# Shaping an antibody against uracil-DNA glycosylase

The surface this antibody covers on uracil-DNA glycosylase combines helices bearing leucines, tyrosines and arginines with loops carrying acidic, polar and hydrophobic side chains. All structures and binding outcomes here come from computation rather than measurement.

Target, possibly a single domain: MECENLKKCPFYNDKMDIESGLGQLYKRRYCEGDKTQCARYKVFQTLGREFVPVDLYPNMHERAKKIIEQNK

Starting antibody Fv: VH: QVQLVQSGAEVKKPGASVKVSCKAFGYTFTDYDLHWVRQAPGQGLEWVGWINPYDGETKYAQKFQGRVTMTRDTSISTAYMELSRLRSDDTAVYYCAREQHEDDTAWMDVWGQGTMVTVSS VL: DIQMTQSPSSVSASVGDRVTIACRASQDIDKVLNWYQQRPGKAPQLLIYAASTLQSGVPSRFSGSGSGTDFTLTINSLQPEDFATYYCQQMLGIPPTFGGGTKLEIK

Predicted starting complex, target first:
Amino acid sequence: MECENLKKCPFYNDKMDIESGLGQLYKRRYCEGDKTQCARYKVFQTLGREFVPVDLYPNMHERAKKIIEQNK
Amino acid sequence: QVQLVQSGAEVKKPGASVKVSCKAFGYTFTDYDLHWVRQAPGQGLEWVGWINPYDGETKYAQKFQGRVTMTRDTSISTAYMELSRLRSDDTAVYYCAREQHEDDTAWMDVWGQGTMVTVSS
Amino acid sequence: DIQMTQSPSSVSASVGDRVTIACRASQDIDKVLNWYQQRPGKAPQLLIYAASTLQSGVPSRFSGSGSGTDFTLTINSLQPEDFATYYCQQMLGIPPTFGGGTKLEIK
Repeated sequence: MECENLKKCPFYNDKMDIESGLGQLYKRRYCEGDKTQCARYKVFQTLGREFVPVDLYPNMHERAKKIIEQNK
Repeated sequence: QVQLVQSGAEVKKPGASVKVSCKAFGYTFTDYDLHWVRQAPGQGLEWVGWINPYDGETKYAQKFQGRVTMTRDTSISTAYMELSRLRSDDTAVYYCAREQHEDDTAWMDVWGQGTMVTVSS
Repeated sequence: DIQMTQSPSSVSASVGDRVTIACRASQDIDKVLNWYQQRPGKAPQLLIYAASTLQSGVPSRFSGSGSGTDFTLTINSLQPEDFATYYCQQMLGIPPTFGGGTKLEIK
């Protein structure tokens, strides 16, 4: 399930510093694989763009849960 | 067994260049990224840069930009780090280290034995 | 760059003691935090990866914990071979960065 937000996503477009091996892995797993598991996508879908922190990486599942819980 | 074997110690004068090699054994060289990390005497660990041996892509720490070049020769499973315009504060042990990653994490699982580079007048 | 603050810088302890070493990241690194052991004159060796997973062959007296910004390495029942320098390292961001190290010395 490829993410529909890739064109403007700062993670996918290399605007967030990440170790190169992990960057490729997260793109395959989350951006081009299963968007529903991406921490950024979860926050975006639940709360909207303005709630997605600039430093929220796709793998930060617990941080995404906390953001959603704190802003319901 | 997975192993990284580095070239021997070097003594250089300021202004010279040094090229350190790191030969991989026991795994497919192009499947794993390599890092270079240095350690000055009595000091901590400092990242120098990274190379993807598959395509030769590199990234360098900002302080080494313009002075370091990382290359590889896939036919002999060997990575190289060349540091130019050496200064006395480049005196350090230089390590190569293999990157491993799984389950959204990454680490340096195998390290070379280190190469002492001494820069003195 | 993500800064890693490691404390204490040194510890004096006896065989059989329990030691804890702290590592703090300047930003959220999730669990992408590794610990290395370095004996004098030797290369670093991986001890723990992903904050809490022991590398193969590492004794169970070593443990790691934490997530986000605060991490701990614990050594239960110190042995003579554990007197070394320990480094934490984040590897989520580029550059990968190390803590300043903790030298563990025999008392």

H: and L: mark the antibody's heavy and light chains, and unprefixed residues belong to the target. Numbering is sequential along each chain. Every round mutates the best design so far, which changes only when a variant improves on it.

## Round 1: H:Lys59→Asp + L:Asp28→Trp

Problem: H:Lys59 hydrogen-bonds to Ser20, while L:Asp28 rests against Met60 and salt-bridges Arg63. Do these mutations leave the target bound more firmly?

Solution: No, far less firmly, the prediction says, and no reliable pose emerges. Losing both polar links may be responsible.

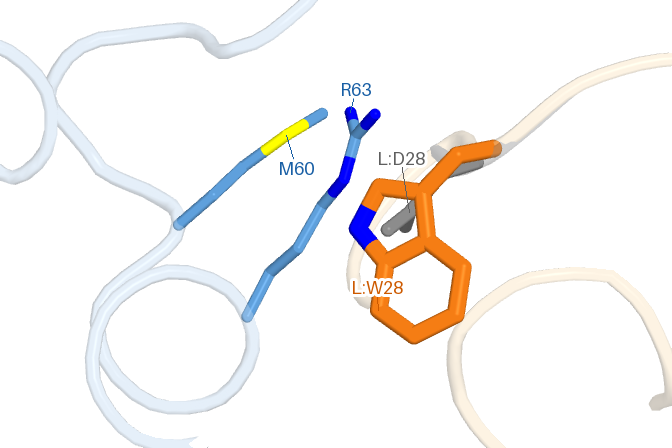
L:Asp28→Trp overlaid on the earlier pose near Met60 and Arg63, with the old side chain gray, the new one orange and target residues blue. Dashes in these pictures mark polar contacts in a single prediction; the text goes by what most predictions agree on, which may be fewer bonds.

## Round 2: H:Asp103→Arg + L:Asp28→Gly

Problem: H:Asp103 grazes Arg29, and L:Asp28 meets Met60 and Arg63. How does this variant's affinity compare with the best design so far?

Solution: It is predicted to fall far short, with its placement uncertain. Arginine may repel Arg29, and glycine cannot keep the salt bridge.

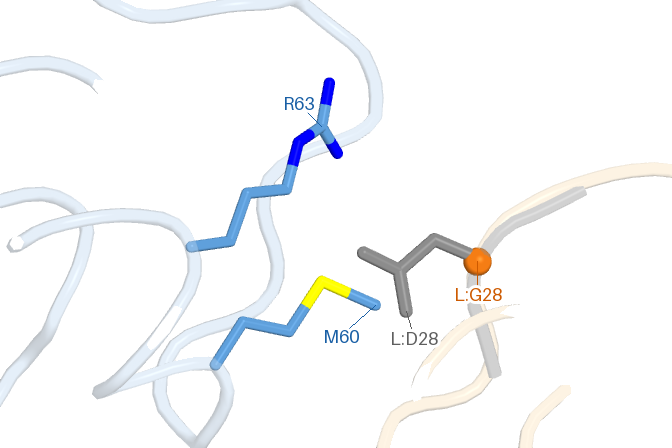
L:Asp28→Gly beside Met60 and Arg63.

## Round 3: H:His35→Asp + L:Leu92→Ile

Problem: H:His35 brushes Glu19. L:Leu92 bonds backbone to backbone with Glu19 and leans on Tyr57. Which way does affinity shift?

Solution: Sharply downward, by prediction, with no settled pose. An acid near Glu19 may be repelled, and isoleucine's branching may fit poorly.

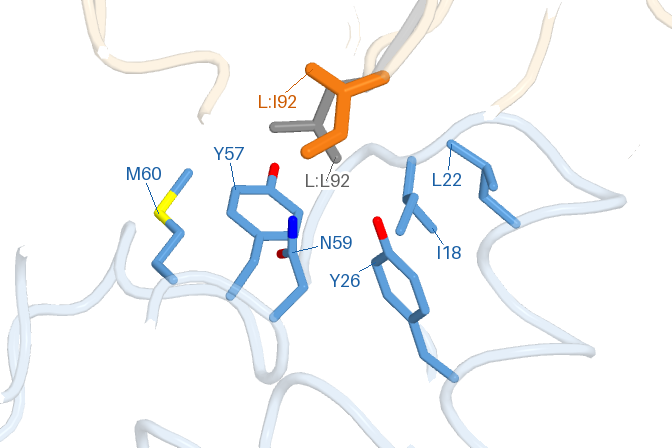
L:Leu92→Ile among Ile18, Tyr26 and Tyr57.

## Round 4: H:Trp50→His + L:Leu92→Ser

Problem: H:Trp50 lies against Ser20, and L:Leu92 holds Glu19 and Tyr57. Where does this variant land relative to the best design so far?

Solution: Far below it in predicted affinity, without a dependable pose. Both side chains shrink, probably sacrificing packing.

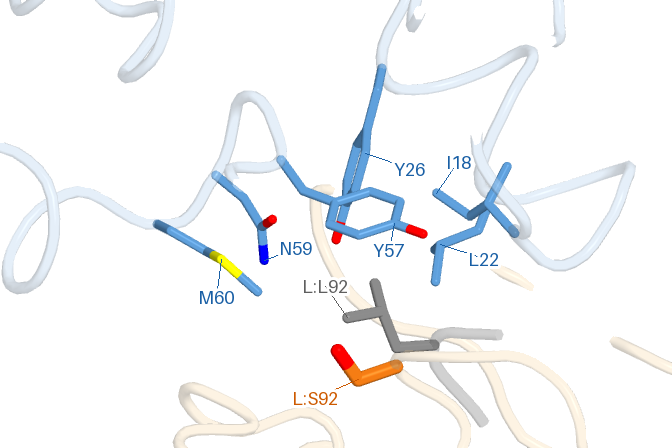
L:Leu92→Ser among Ile18, Tyr26 and Tyr57.

## Round 5: L:Gly93→Ser + L:Ile94→Thr

Problem: L:Gly93 skims Asp17, Ile18 and Glu19, while L:Ile94 presses on Ile18. Is the target held more firmly?

Solution: No, about as firmly, as modelled. L:Thr94 hydrogen-bonds to Ile18's backbone, and L:Ser93 adds a light touch on Tyr57. The new bond may merely offset lost packing. Neither mutation is kept.

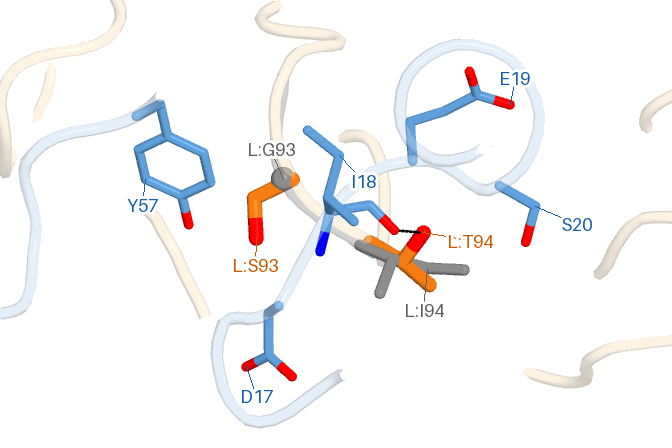
L:Gly93→Ser + L:Ile94→Thr near Ile18 and Tyr57.

## Round 6: H:Glu99→Asp + L:Gly93→Glu

Problem: H:Glu99 sits near the like-charged Glu19, and L:Gly93 skims that same loop. How does the variant compare?

Solution: Its predicted affinity closely matches the start, which stays. L:Glu93 packs against Asp17 and Tyr57, hydrogen-bonding to the latter, and L:Ile94 trades Ile18 packing for a backbone bond to Asp17. Repulsion may cancel the gains, since L:Glu93 now neighbors Asp17 and H:Asp99 remains near Glu19.

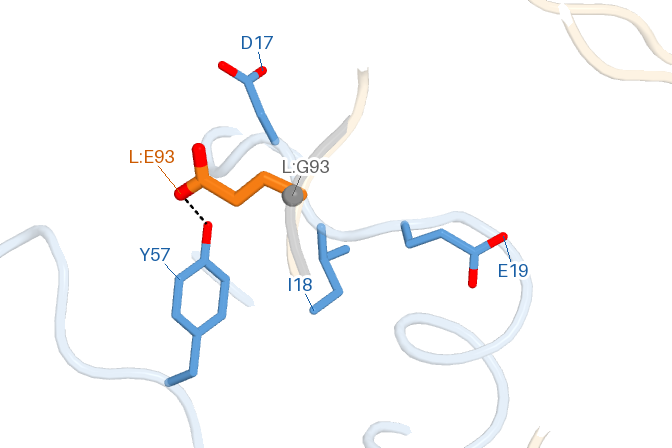
L:Gly93→Glu near Asp17 and Tyr57.

## Round 7: H:Asp104→Glu + L:Asp28→Trp

Problem: H:Asp104 nestles among Tyr26, Tyr30 and Asn59, hydrogen-bonding to both tyrosines and salt-bridging Arg29. L:Asp28 meets Met60 and Arg63. Which way does affinity move?

Solution: Downward; predicted affinity drops steeply, and the pose is unresolved. Glutamate keeps the charge but may be too long, though the tryptophan could equally be responsible.

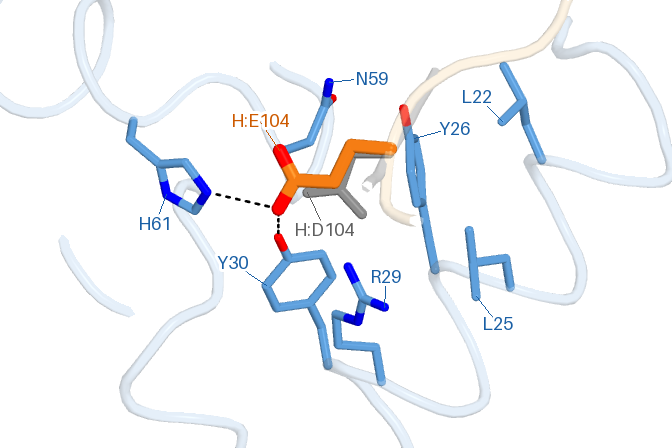
H:Asp104→Glu among Tyr26, Arg29, Tyr30 and Asn59.

## Round 8: L:Gly93→Met + L:Ile94→Ser

Problem: L:Gly93 lightly touches the loop from Asp17 to Glu19, and L:Ile94 rests on Ile18. Where does this variant land?

Solution: Above the start in predicted affinity, so both mutations carry forward. L:Met93 packs against Tyr57, L:Leu92 gains Ile18 and Tyr26, and H:His101 gains Leu25, while H:Asp33 no longer crowds Glu19. Added nonpolar contact plausibly outweighs the lost links from H:Lys59 to Ser20 and L:Asp28 to Arg63.

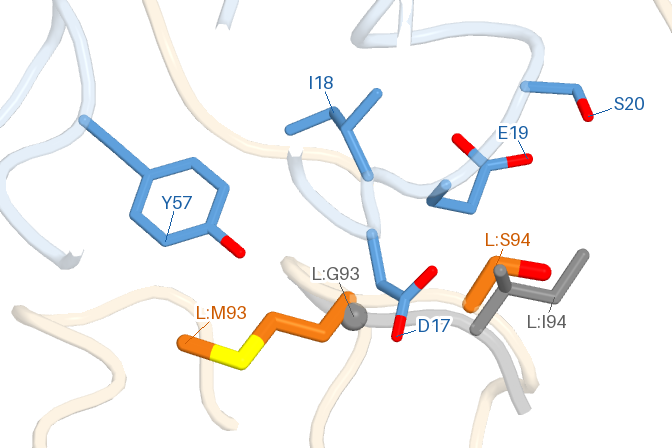
L:Gly93→Met + L:Ile94→Ser near Ile18 and Tyr57.

## Round 9: H:Glu57→Asp + H:Asp104→Phe

Problem: H:Glu57 hydrogen-bonds to Gln24, and H:Asp104's network now includes His61. Does this pair tighten binding?

Solution: No, predicted binding is much looser. H:Asp57 loses Gln24, and H:Phe104 keeps only Tyr26. The shorter acid probably cannot reach, and a phenyl ring cannot replace a carboxylate's bonds to Arg29, Tyr30 and His61.

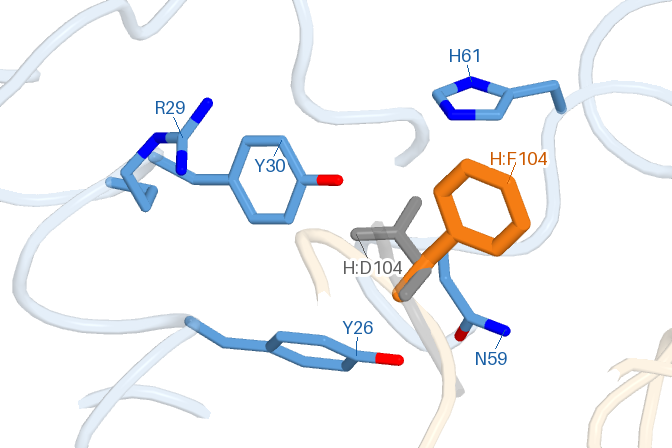
H:Asp104→Phe among Tyr26, Arg29, Tyr30 and His61.

## Round 10: L:Asp30→Phe + L:Met91→Asn

Problem: L:Asp30 grazes Asn59 and Met60, and L:Met91 lies against Glu19. How does the variant compare with the best design so far?

Solution: It falls far short in computed affinity and has no trustworthy pose. Phenylalanine may crowd the loop, while asparagine may give up methionine's packing.

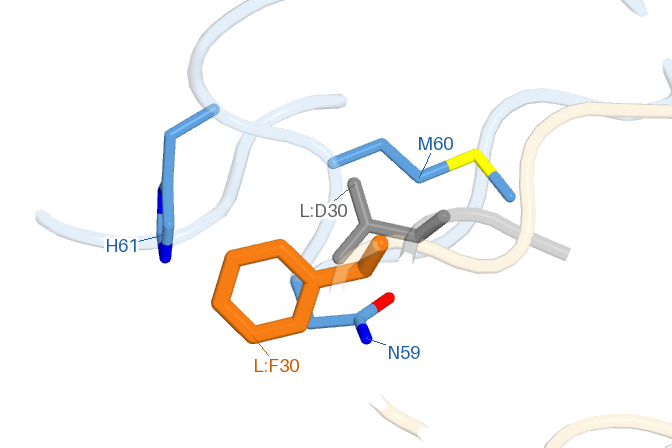
L:Asp30→Phe beside Asn59, Met60 and His61.

## Round 11: H:Glu57→Met + H:Asp103→Gln + H:Asp104→Ile + L:Ser94→Ile

Problem: H:Glu57 bonds to Gln24, H:Asp103 brushes Arg29, H:Asp104 holds its polar network, and L:Ser94 skims the Asp17 loop. Which direction does affinity take?

Solution: Steeply downward, by prediction, with no clear placement. Removing H:Asp104's carboxylate is a likely cause, though it is not isolated.

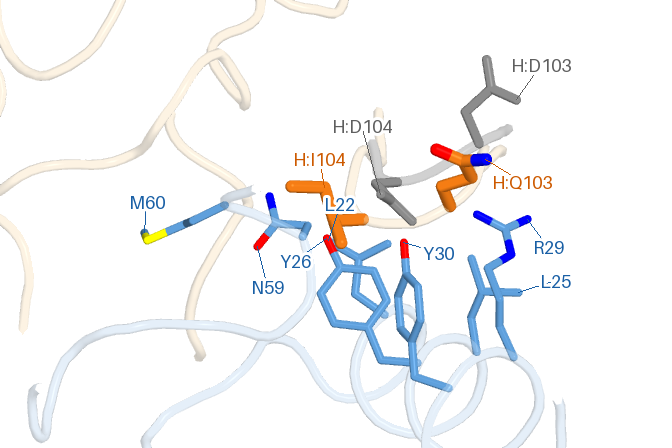
H:Asp103→Gln + H:Asp104→Ile overlaid on the earlier pose near Tyr26, Arg29 and Tyr30.

## Round 12: H:Asp103→Gly + L:Lys31→Asn

Problem: H:Asp103 only brushes Arg29, and L:Lys31 has no lasting target contact. Where does this variant land?

Solution: Above the best design so far in predicted affinity, and it takes over. The backbone of H:Gly103 hydrogen-bonds to Arg29, while L:Asn31 stays out of steady contact. Glycine's flexibility may let the loop make that bond, although an indirect contribution from L:Asn31 remains possible.

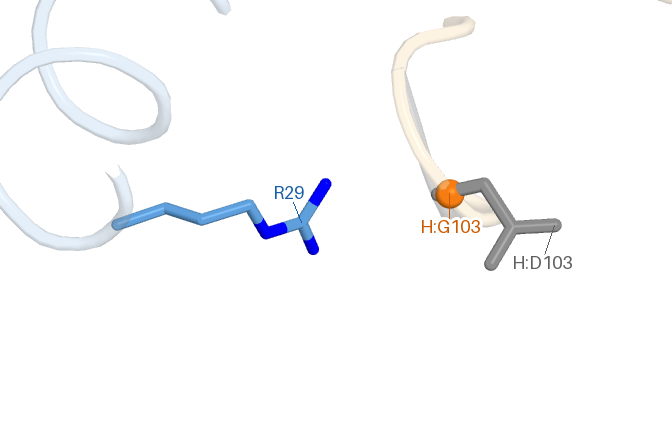
H:Asp103→Gly beside Arg29.

## Round 13: H:Asn52→Ser + H:Glu99→Lys + L:Val32→Met + L:Leu92→Asn

Problem: H:Asn52 bonds to Gln24, H:Glu99 neighbors Glu19, and L:Val32 grazes Leu22 and Asn59. L:Leu92 contacts Ile18, Glu19, Tyr26 and Tyr57. Is the target bound more firmly?

Solution: No, far less firmly, as computed, and the pose is uncertain. Lysine might suit Glu19, but lost leucine packing or the other mutations may overwhelm any benefit.

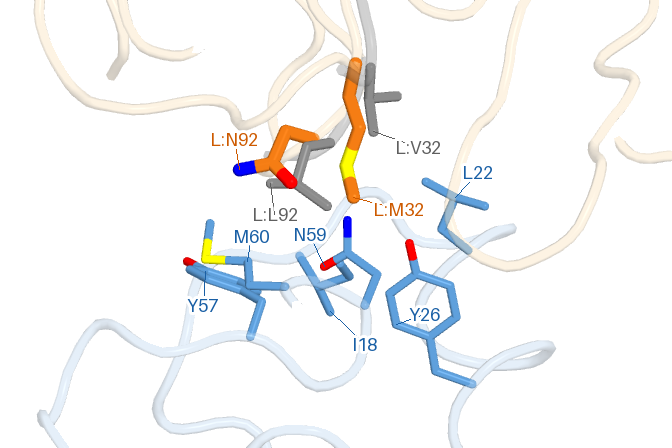
L:Val32→Met + L:Leu92→Asn overlaid on the earlier pose near Leu22, Tyr26 and Tyr57.

## Round 14: H:His101→Leu + L:Asp30→Ser

Problem: H:His101 rests on Leu25, and L:Asp30 on Met60. How does this variant compare?

Solution: It falls short in predicted affinity. H:Leu101 shifts to Gly21 and Leu22, and L:Ser30 hydrogen-bonds to Asn59. Meanwhile H:Asn52 loses Gln24 and L:Leu92 loses Ile18. Leucine may draw the heavy chain into a poorer fit.

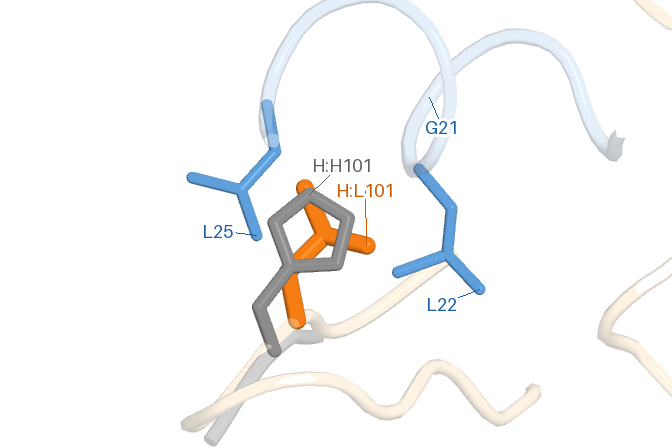
H:His101→Leu near Gly21, Leu22 and Leu25.

## Round 15: H:His101→Leu + H:Gly103→Asp + L:Met91→Val + L:Met93→Gly

Problem: The old residues contact Leu25, Arg29, Glu19 and Tyr57, respectively. Which way does affinity shift?

Solution: Downward; affinity is expected to drop. H:Leu101 again moves to Gly21 and Leu22, and L:Val91 keeps Glu19. The reversions surrender the Arg29 backbone bond and methionine's Tyr57 packing, and heavy-chain contacts with Gln24 disappear. These losses probably add up.

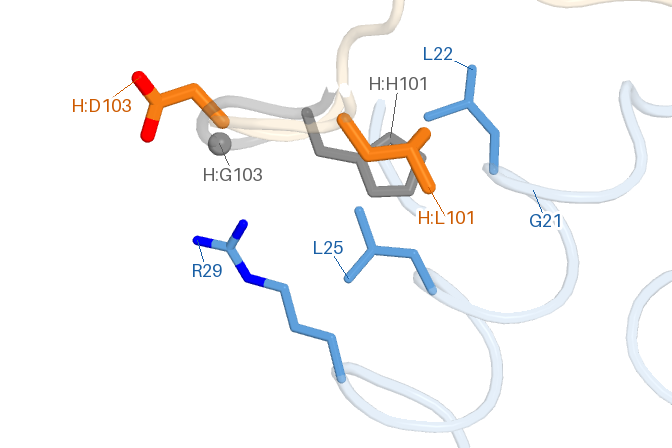
H:His101→Leu + H:Gly103→Asp near Leu22, Leu25 and Arg29.

## Round 16: H:Trp50→Ser + H:Asp104→Tyr + L:Met93→His + L:Ser94→Leu

Problem: H:Trp50 covers Ser20 and Gln24, H:Asp104 engages Arg29 and its neighbors, L:Met93 meets Tyr57, and L:Ser94 shares a backbone bond with Asp17. Where does the variant land?

Solution: Far below the best design so far, by prediction, with no convincing pose. Tyrosine may overfill the aspartate's niche, and serine likely forfeits tryptophan's packing.

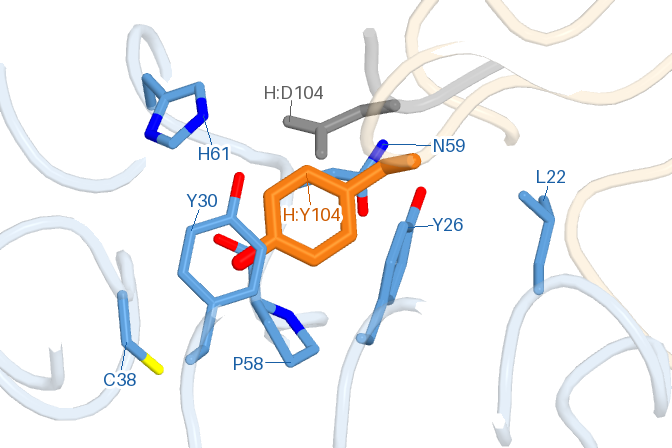
H:Asp104→Tyr overlaid on the earlier pose near Tyr26, Tyr30, Asn59 and His61.

## Round 17: L:Ile29→Val + L:Asp30→Ser + L:Leu33→Phe + L:Pro96→Val

Problem: L:Asp30 rests on Met60 and L:Pro96 grazes Glu19, while L:Ile29 and L:Leu33 lack steady target contact. Is the target held more firmly?

Solution: Yes, more firmly, as modelled, and all four mutations are kept. L:Ser30 hydrogen-bonds to Asn59, L:Val96 still grazes Glu19, and H:His35 now packs against Glu19, though L:Leu92 loses Ile18. The same serine accompanies a decline in round 14, so contacts alone do not explain this gain. The other mutations may reshape the loops.

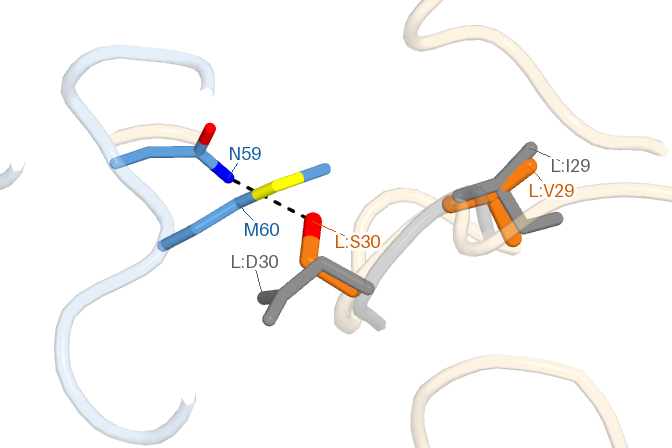
L:Ile29→Val + L:Asp30→Ser with Asn59 and Met60.

## Round 18: H:Asp104→Gln + L:Asp28→Phe + L:Ser30→His + L:Leu92→Asn

Problem: H:Asp104 holds its network around Arg29, L:Asp28 touches Met60, L:Ser30 bonds to Asn59, and L:Leu92 meets Glu19 and Tyr57. How does this variant compare?

Solution: It falls far short in predicted affinity and cannot be placed reliably. Neutral glutamine cannot salt-bridge Arg29, and the light-chain changes may compound the loss.

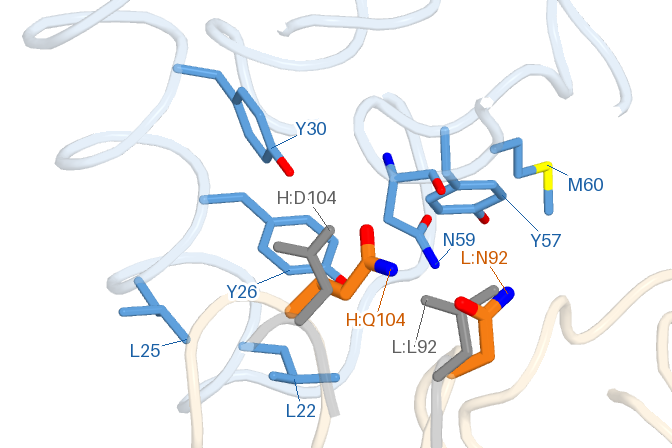
H:Asp104→Gln + L:Leu92→Asn overlaid on the earlier pose near Tyr26, Tyr30 and Tyr57.

## What the target wants from a binder

The best design overall comes from round 17 and is predicted to bind far better than the start, with a confidently modelled interface. It carries H:Asp103→Gly + L:Ile29→Val + L:Asp30→Ser + L:Lys31→Asn + L:Leu33→Phe + L:Gly93→Met + L:Ile94→Ser + L:Pro96→Val.

Final design: VH: QVQLVQSGAEVKKPGASVKVSCKAFGYTFTDYDLHWVRQAPGQGLEWVGWINPYDGETKYAQKFQGRVTMTRDTSISTAYMELSRLRSDDTAVYYCAREQHEGDTAWMDVWGQGTMVTVSS VL: DIQMTQSPSSVSASVGDRVTIACRASQDVSNVFNWYQQRPGKAPQLLIYAASTLQSGVPSRFSGSGSGTDFTLTINSLQPEDFATYYCQQMLMSPVTFGGGTKLEIK

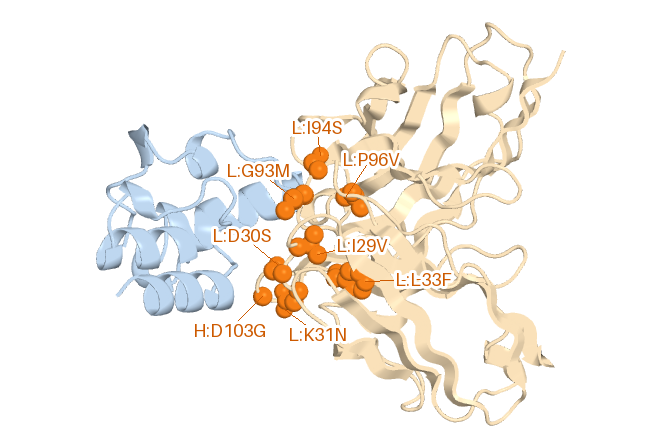
The final complex, with the target pale blue, the binder pale orange and side chains that differ from the start as orange spheres.

Along the helices, the predictions favor a short acid, H:Asp104, engaging Tyr26, Arg29, Tyr30, Asn59 and His61, with flexible H:Gly103 offering its backbone to Arg29. H:His101 and small H:Ala106 cover Leu25 and Leu22, bulky H:Trp50 covers Ser20 and Gly21, and H:Glu57 reaches Gln24.

Along the loops, they favor hydrophobic L:Leu92 and L:Met93 against Tyr57, L:Met91 and H:His35 against Glu19, and backbone bonds from L:Leu92 to Glu19 and L:Ser94 to Asp17. Small, polar L:Ser30 and L:Asp28 meet Asn59 and Met60.

They disfavor variants that replace H:Asp104, H:Trp50, H:His101, L:Asp28 or L:Leu92, or that put a ring at light-chain position 30. Because every round combines mutations, each single-position preference remains an inference.